Fitting an antibody to a winged helix domain

How does an antibody hold a surface made largely of small polar side chains and long, flexible charged ones? The site here pairs a stretch rich in serine and threonine with a loop carrying arginine, lysine and glutamate. Such groups are comfortable in water, so a binder has to replace the water it displaces with well-placed partners.

The target is an ArnR1-like winged helix-turn-helix domain-containing protein from Methanobrevibacter, possibly just one domain of it.

Target sequence: MDEKEMYEILGYIKISPYRTETLKAINNELKMPSEIAKEINISTSQVSAALSDLKKKNLVICVNEEVRKGRLYKCTDLGKEILKKI

Starting antibody Fv: VH: EVQLVESGGGLVQPGGSLRLSCAASGFTDSDNDWHWVRQAPGKGLEWVASIQPFEGVTSYADSVKGRFTISADTSKNTAYLQMNSLRAEDTAVYYCARDAEYDPDSDSFDGYIAYWGQGTLVTVSS VL: DIQMTQSPSSLSASVGDRVTITCRASQSIDIDVAWYQQKPGKAPKLLIYSATKLQSGVPSRFSGSRSGTDFTLTISSLQPEDFATYYCQQSFLFYNYETFGQGTKVEIK

Computed backbone of the complex, before any changes:
């Protein structure tokens, strides 16, 4: 990934407290949206929207995509690189 | 003050199509799963379909798989059930339902149906 | 598929009676069971979630319990407004299907 793409991703994350706090709350762990929402004290809807945004940027993945209930998210290698810079 | 209002039920011939809608109001959060649950006259509850509105993950009962499609529009807080190739055994009251809303102050979690609409009747008759 | 086998299919009882309804899951579903009350012409109403937790606004005479894959709804002292049909439902986490029991009709004796 070139530096321009990295800066664009950082800007995309930093402009949104929900994206930033969601990514930080996952960290090196495996979490459900409801667990993240409870930890950072925002609605599950706000977490779910942030997770969707982060997933589109390949910063998080869902490890059980076939599941509707109990979806588990973790940071990708790129997501971990972003965590170091926020 | 939370409400679910179904619409679109009616009389339709076998092989026909119908689209049900469910409008939600009073929810503070839009990520609750949507469900359609039906009840044939004099019979018990039968789950039909569910959708997680942000990821679009769906699930269907075997009896409707391939014929029915659930969808949701989070911007309108509305869910839909497109019903195709209707059969007499699809005759039922169709309920829209939603999971409990997460409330950080109450320790409640998602994963159980807490809210139900009034139901809309679908009659499939030749 | 997870099946929920509910018994009895109907029962007759008097006001003040203790009523017990049982639902058996075909496999382990942890505590992921809900109970609903439905009166004629009305939508179901949630009574119990997570096998034992009472929904807000539900009278304390309703309780739920679990023993392995057997789940029980108890009404400690039946009231006139409790004559209805009751359904159990599995809501197993990580499982995409919802399954209702067949229902138990509670009738006045």

Numbering runs sequentially along each chain. Antibody residues carry VH or VL, and all others belong to the target. Every structure and outcome here is a model's prediction, with no lab measurement behind it.

At the start, CDR-H1 meets the helix at T44 to S48, and CDR-H3 reaches A37 and K38. In the loop, VH D33 pairs with R68, while VL E98 pairs with both R68 and K69. Each round alters the working design, the best one so far.

The first round, VH V57E/VL Y95E, is a large predicted loss. VH V57 in CDR-H2 had rested against R68, and VL Y95 in CDR-L3 had grazed K69. Glutamates look like natural partners for these basic residues, yet the model finds no convincing way to dock the variant.

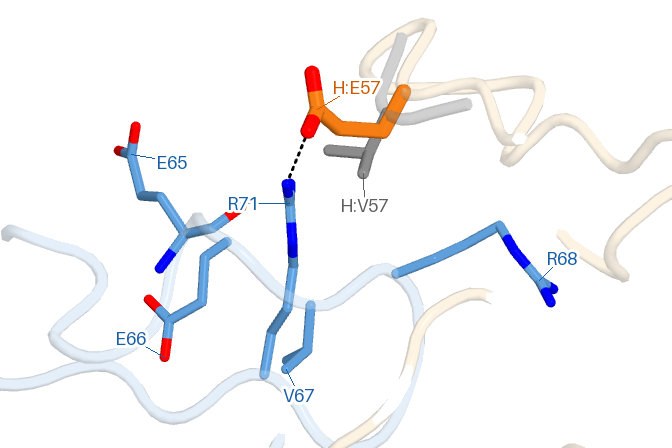
VH V57E near E65 to R68 and R71, with the old side chain gray, the new one orange and target residues blue. In every panel, a dashed line is a polar contact in that particular model; the text goes by what most predictions agree on, which may be fewer bonds.

VH I51F comes out far behind in the prediction. This CDR-H2 isoleucine only brushed R68, which does little to explain why the docking becomes uncertain. The ring may disturb the antibody's own packing.

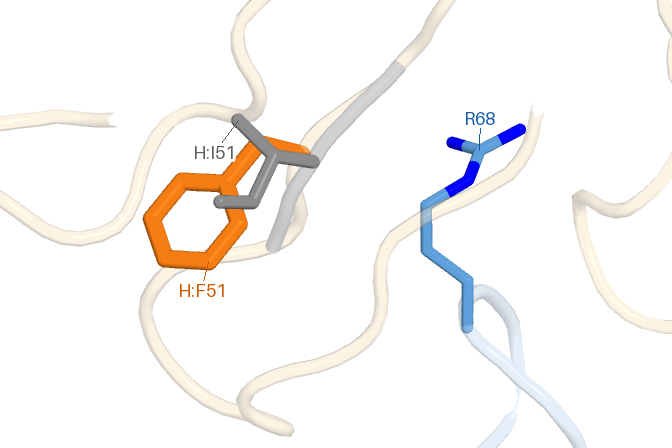
VH I51F near R68, laid onto the earlier design's pose.

With VH Q52R/VL S91Y, the modelled interaction gets much weaker. VH Q52 in CDR-H2 had leaned on R68, and VL S91 in CDR-L3 had hydrogen-bonded to K69. An arginine beside R68 could be repulsive, but no reliable complex emerges, and the two substitutions cannot be separated.

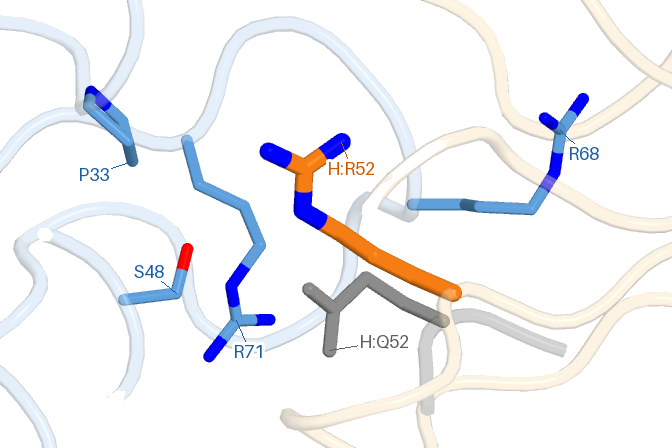
VH Q52R among P33, S48, R68 and R71.

Next, VL F92E/VL N96E, both in CDR-L3, gives a predicted loss. VL 92 grazes K69 either way. VL N96 had hydrogen-bonded to the backbone of E66 and R68, whereas the glutamate engages V67 and R68. Neither new acid forms a salt bridge, and VL S91 and VL L93 each lose a contact with K69.

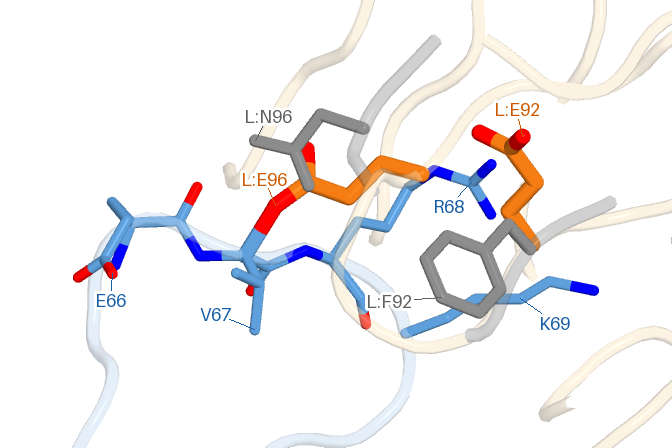
VL N96E and VL F92E beside E66, V67, R68 and K69.

VH S50R/VL S91Y falls far behind in the prediction, with no dependable placement. Besides changing the serine that bonds to K69, it puts a long cation where little VH S50 in CDR-H2 lay against R68. Crowding and repulsion are plausible, though untested separately.

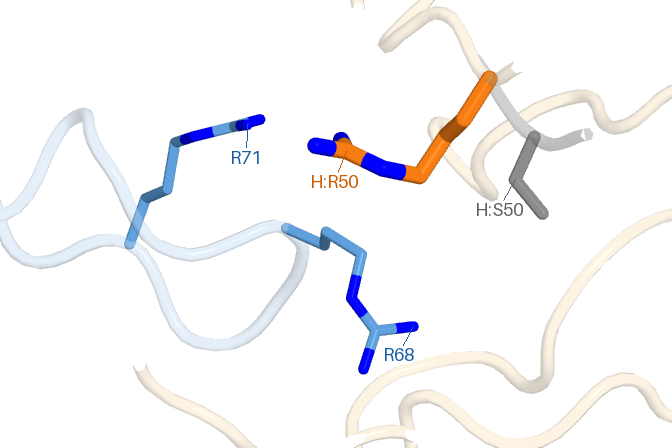
VH S50R beside R68 and R71.

VL N96S alone weakens the modelled interaction. Serine keeps the hydrogen bonds with R68 but gives up the bond to the E66 backbone and the packing on V67 and R68. It seems too short to span the loop as asparagine does.

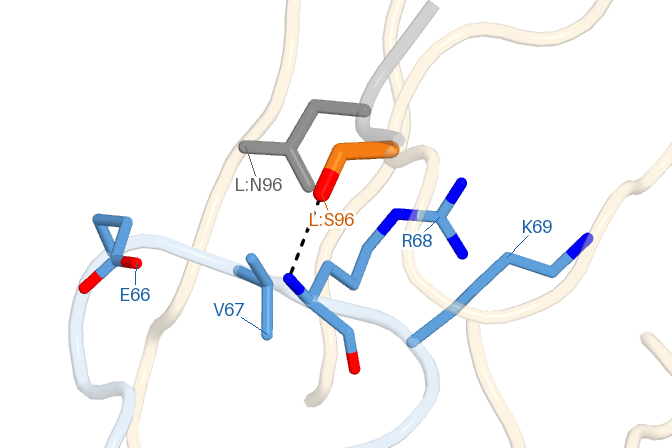
VL N96S beside E66, V67, R68 and K69.

VL D30N/VL F92L leaves the prediction essentially level. VL 30 in CDR-L1 has no lasting target contact in either form, and leucine skims K69 as phenylalanine did. Elsewhere, gains and losses appear to cancel. The starting sequence remains the working design.

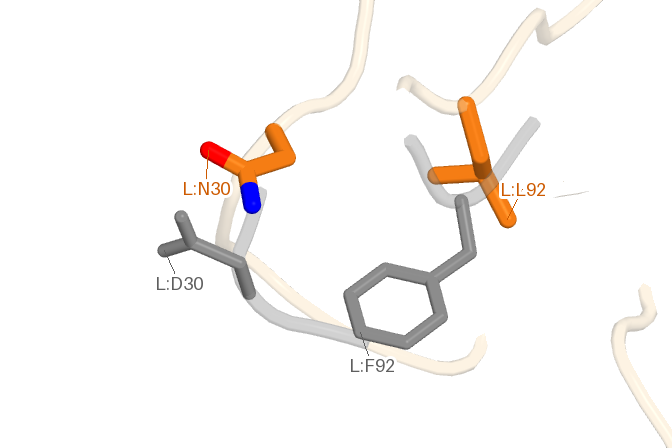
VL F92L and VL D30N, with no target residue close enough to draw.

VH D31M/VL K53S brings a predicted gain and becomes the working design. In CDR-H1, VH D31 had hydrogen-bonded to S48 and the S45 backbone, while methionine simply rests on S45. VL 53 in CDR-L2 stays clear of the target. The contacts do not explain the gain, though the aspartate's bonds may not have repaid the cost of stripping water from its charge.

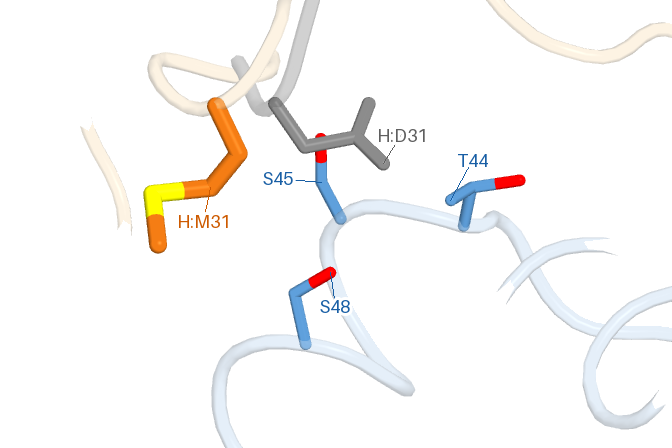
VH D31M beside T44, S45 and S48.

VL N96F produces a steep predicted loss, and the model can no longer place the antibody with confidence. A phenyl ring cannot supply the side-chain hydrogen bonds that asparagine made to the E66 and R68 backbone, and it may be too bulky as well.

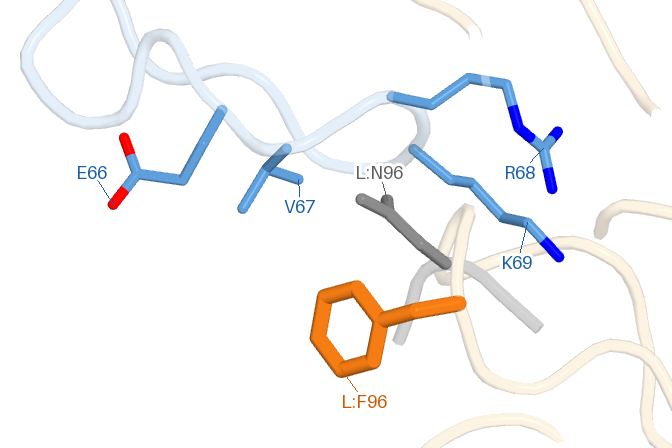
VL N96F near E66 to K69, laid onto the earlier design's pose.

The modelled interaction also gets much weaker with VL L93G, which yields no settled complex. This CDR-L3 leucine had covered M32, K69 and G70. Glycine removes that nonpolar cover and may loosen the CDR too.

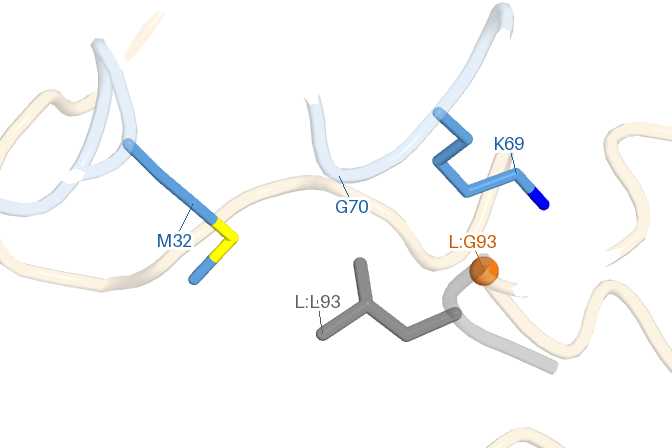
VL L93G near M32, K69 and G70, laid onto the earlier design's pose.

VH F54E/VL L93V lands far behind in the prediction, again without trustworthy docking. VH F54 in CDR-H2 had lain across S48 and A49, a patch that offers an acid no charge to pair with. Valine, meanwhile, shortens the reach toward M32. Either change could be responsible.

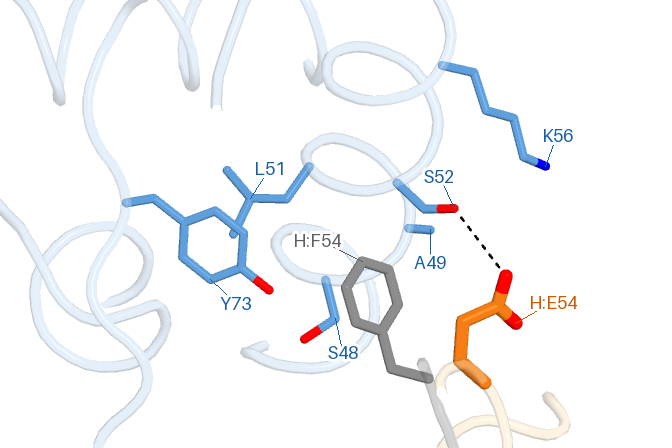
VH F54E near S48, A49, L51, S52, K56 and Y73.

VH E101D, in CDR-H3, delivers a large predicted gain and is carried forward. Glutamate had hydrogen-bonded only to S45. Aspartate bonds to S43, S45 and the backbone of T44 and S45, and it packs against S45. The VH F54 backbone also picks up a bond to S52.

The first turn of a helix exposes backbone NH groups and a partial positive charge, an inviting place for a carboxylate. With one methylene fewer, aspartate apparently puts the same charge at the right distance and has less flexibility to give up.

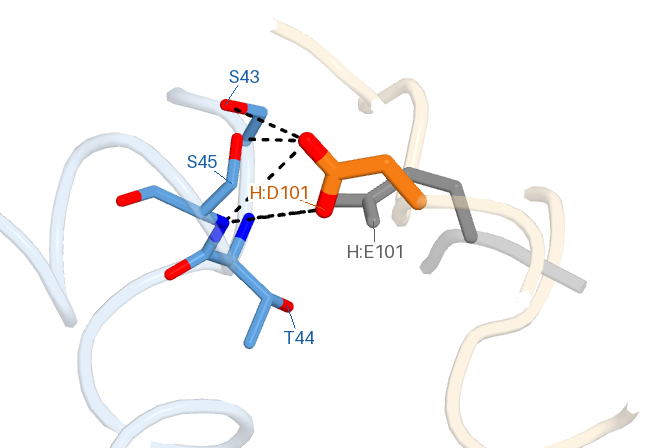
VH E101D beside S43, T44 and S45.

For VH W34M/VH Q52R, the result is a large predicted loss. VH 34 in CDR-H1 makes no stable target contact, although tryptophan may support the fold. Where glutamine now only brushed S48 and R68, arginine bonds to S48 and presses on R68 and the like-charged R71. The antibody shifts, VH E55 loses its salt bridge to K55, and VH F54 loses contacts with S45 and S52.

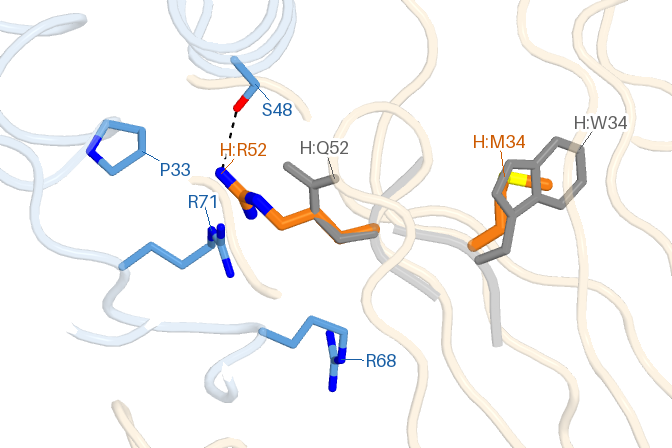
VH Q52R and VH W34M, with P33, S48, R68 and R71.

VH I51V/VH Y102I comes out behind in the prediction. VH 51 still just grazes R68. In CDR-H3, tyrosine had lain on A37 and K38, but isoleucine touches S34 and T44 instead. New backbone bonds reach K38, yet VH D101 loses its bond to the T44 backbone, suggesting a costly rearrangement.

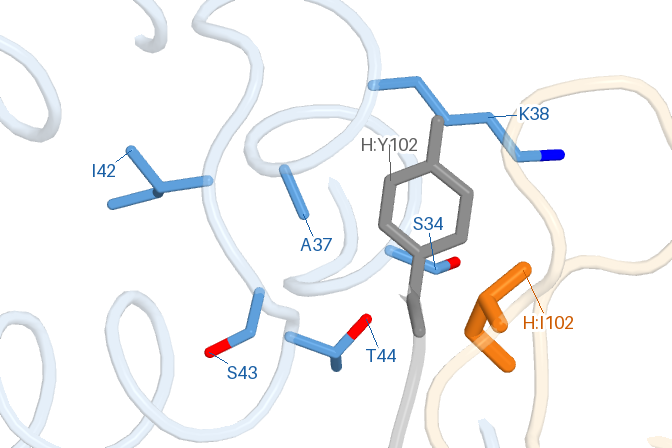
VH Y102I among S34, A37, K38, I42, S43 and T44.

With VH S50Y/VL F94Y, predicted binding drops sharply and the docking is unresolved. VH S50 had sat against R68, while VL F94 in CDR-L3 had packed on M32 and G70 and made a backbone bond with K69. As in the other trial of VH 50, bulk may be the trouble, but the added hydroxyl at VL 94 could also contribute.

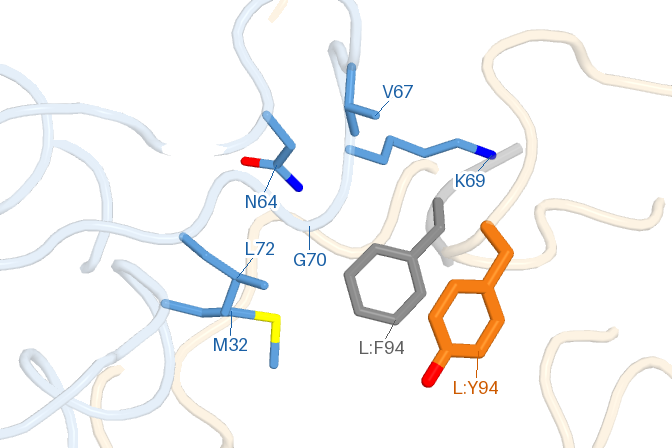
VL F94Y near M32, N64, V67, K69, G70 and L72, laid onto the earlier design's pose.

VH Q52N/VH D101E makes the modelled interaction weaker. Asparagine remains peripheral, skimming R68 and R71. The restored glutamate holds no lasting contact, so the network at S43 to S45 disappears. This agrees with the single substitution at VH 101, although asparagine may share the cost.

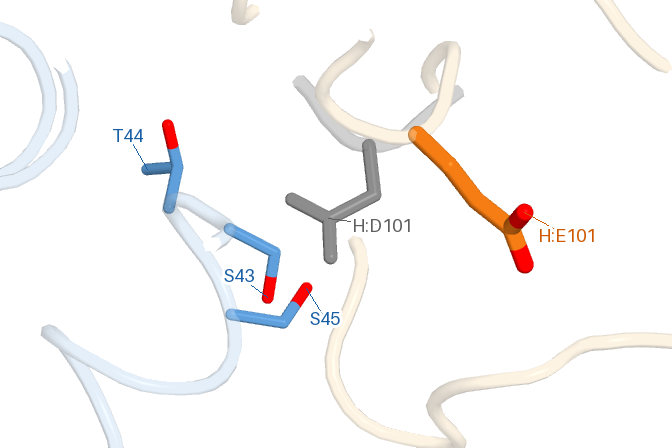
VH D101E beside S43, T44 and S45.

A large predicted loss follows VH V57I/VL L93Y. Isoleucine keeps R68 and adds R71, but tyrosine retains only M32 of the leucine's partners, letting go of K69 and G70. Given the other changes at VL 93, a poor fit there is the likelier cause.

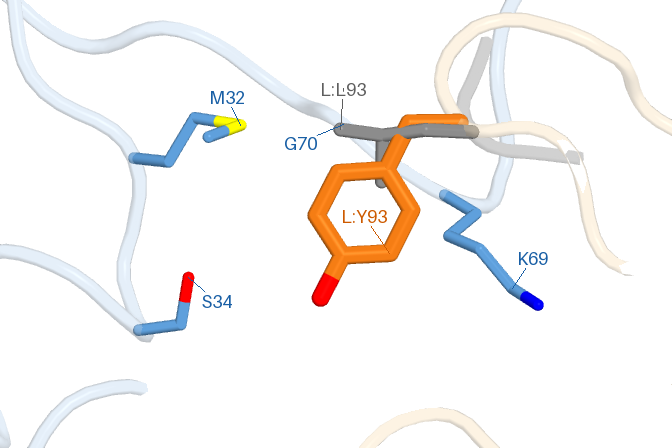
VL L93Y near M32, S34, K69 and G70.

VL S91Y/VL Y97E, both in CDR-L3, comes out ahead in the prediction and is kept. Tyrosine loses the serine's side-chain bond to K69 but preserves the backbone bond. VL Y97 had grazed K69, while glutamate has no regular partner. The new contacts lie elsewhere: VH V57 with R71, VH Y102 with I42, and a salt bridge from VH D107 to K38.

The benefit therefore seems indirect and belongs to the pair. VL S91Y also appeared in both earlier losses that put an arginine in CDR-H2, so those arginines look more suspect, though the background has changed.

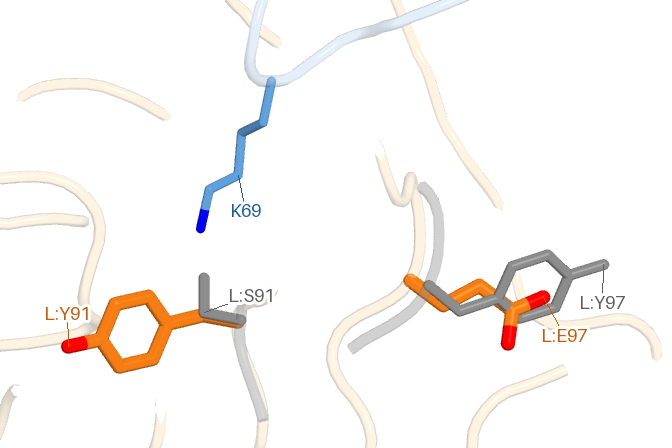
VL S91Y and VL Y97E, with K69.

That makes this the best design overall. It carries VH D31M/E101D and VL K53S/S91Y/Y97E, and it finishes far ahead of the start in the prediction, with a confidently modelled interface.

Final sequence: VH: EVQLVESGGGLVQPGGSLRLSCAASGFTDSMNDWHWVRQAPGKGLEWVASIQPFEGVTSYADSVKGRFTISADTSKNTAYLQMNSLRAEDTAVYYCARDADYDPDSDSFDGYIAYWGQGTLVTVSS VL: DIQMTQSPSSLSASVGDRVTITCRASQSIDIDVAWYQQKPGKAPKLLIYSATSLQSGVPSRFSGSRSGTDFTLTISSLQPEDFATYYCQQYFLFYNEETFGQGTKVEIK

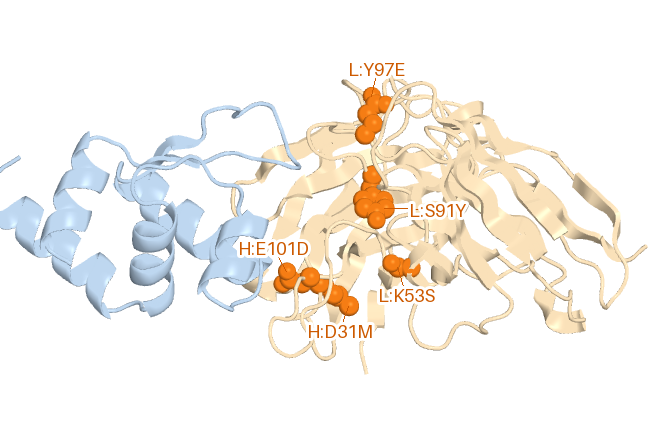
The final complex, with the target pale blue, the binder pale orange and side chains that differ from the start as orange spheres.

The predictions favor a short acid at VH 101, facing the helix start at S43 to S45, and this is the best-isolated gain. They also favor leucine at VL 93 over M32, K69 and G70, and asparagine at VL 96 along the E66 to R68 backbone. Aromatic rings at VH 54, VH 102 and VL 94 supply packing, though each was changed only alongside another residue. The acids at VH 33, VH 55, VH 107 and VL 98, never varied, pair with the target's lysines and arginines.

Around R68, the modelled complex does best keeping a small serine at VH 50, glutamine at VH 52 and valine at VH 57. The changes to avoid, by these predictions, are arginine or large rings at VH 50 to 52, resizing VL 93 or VL 96, and adding an acid merely because a basic residue is nearby.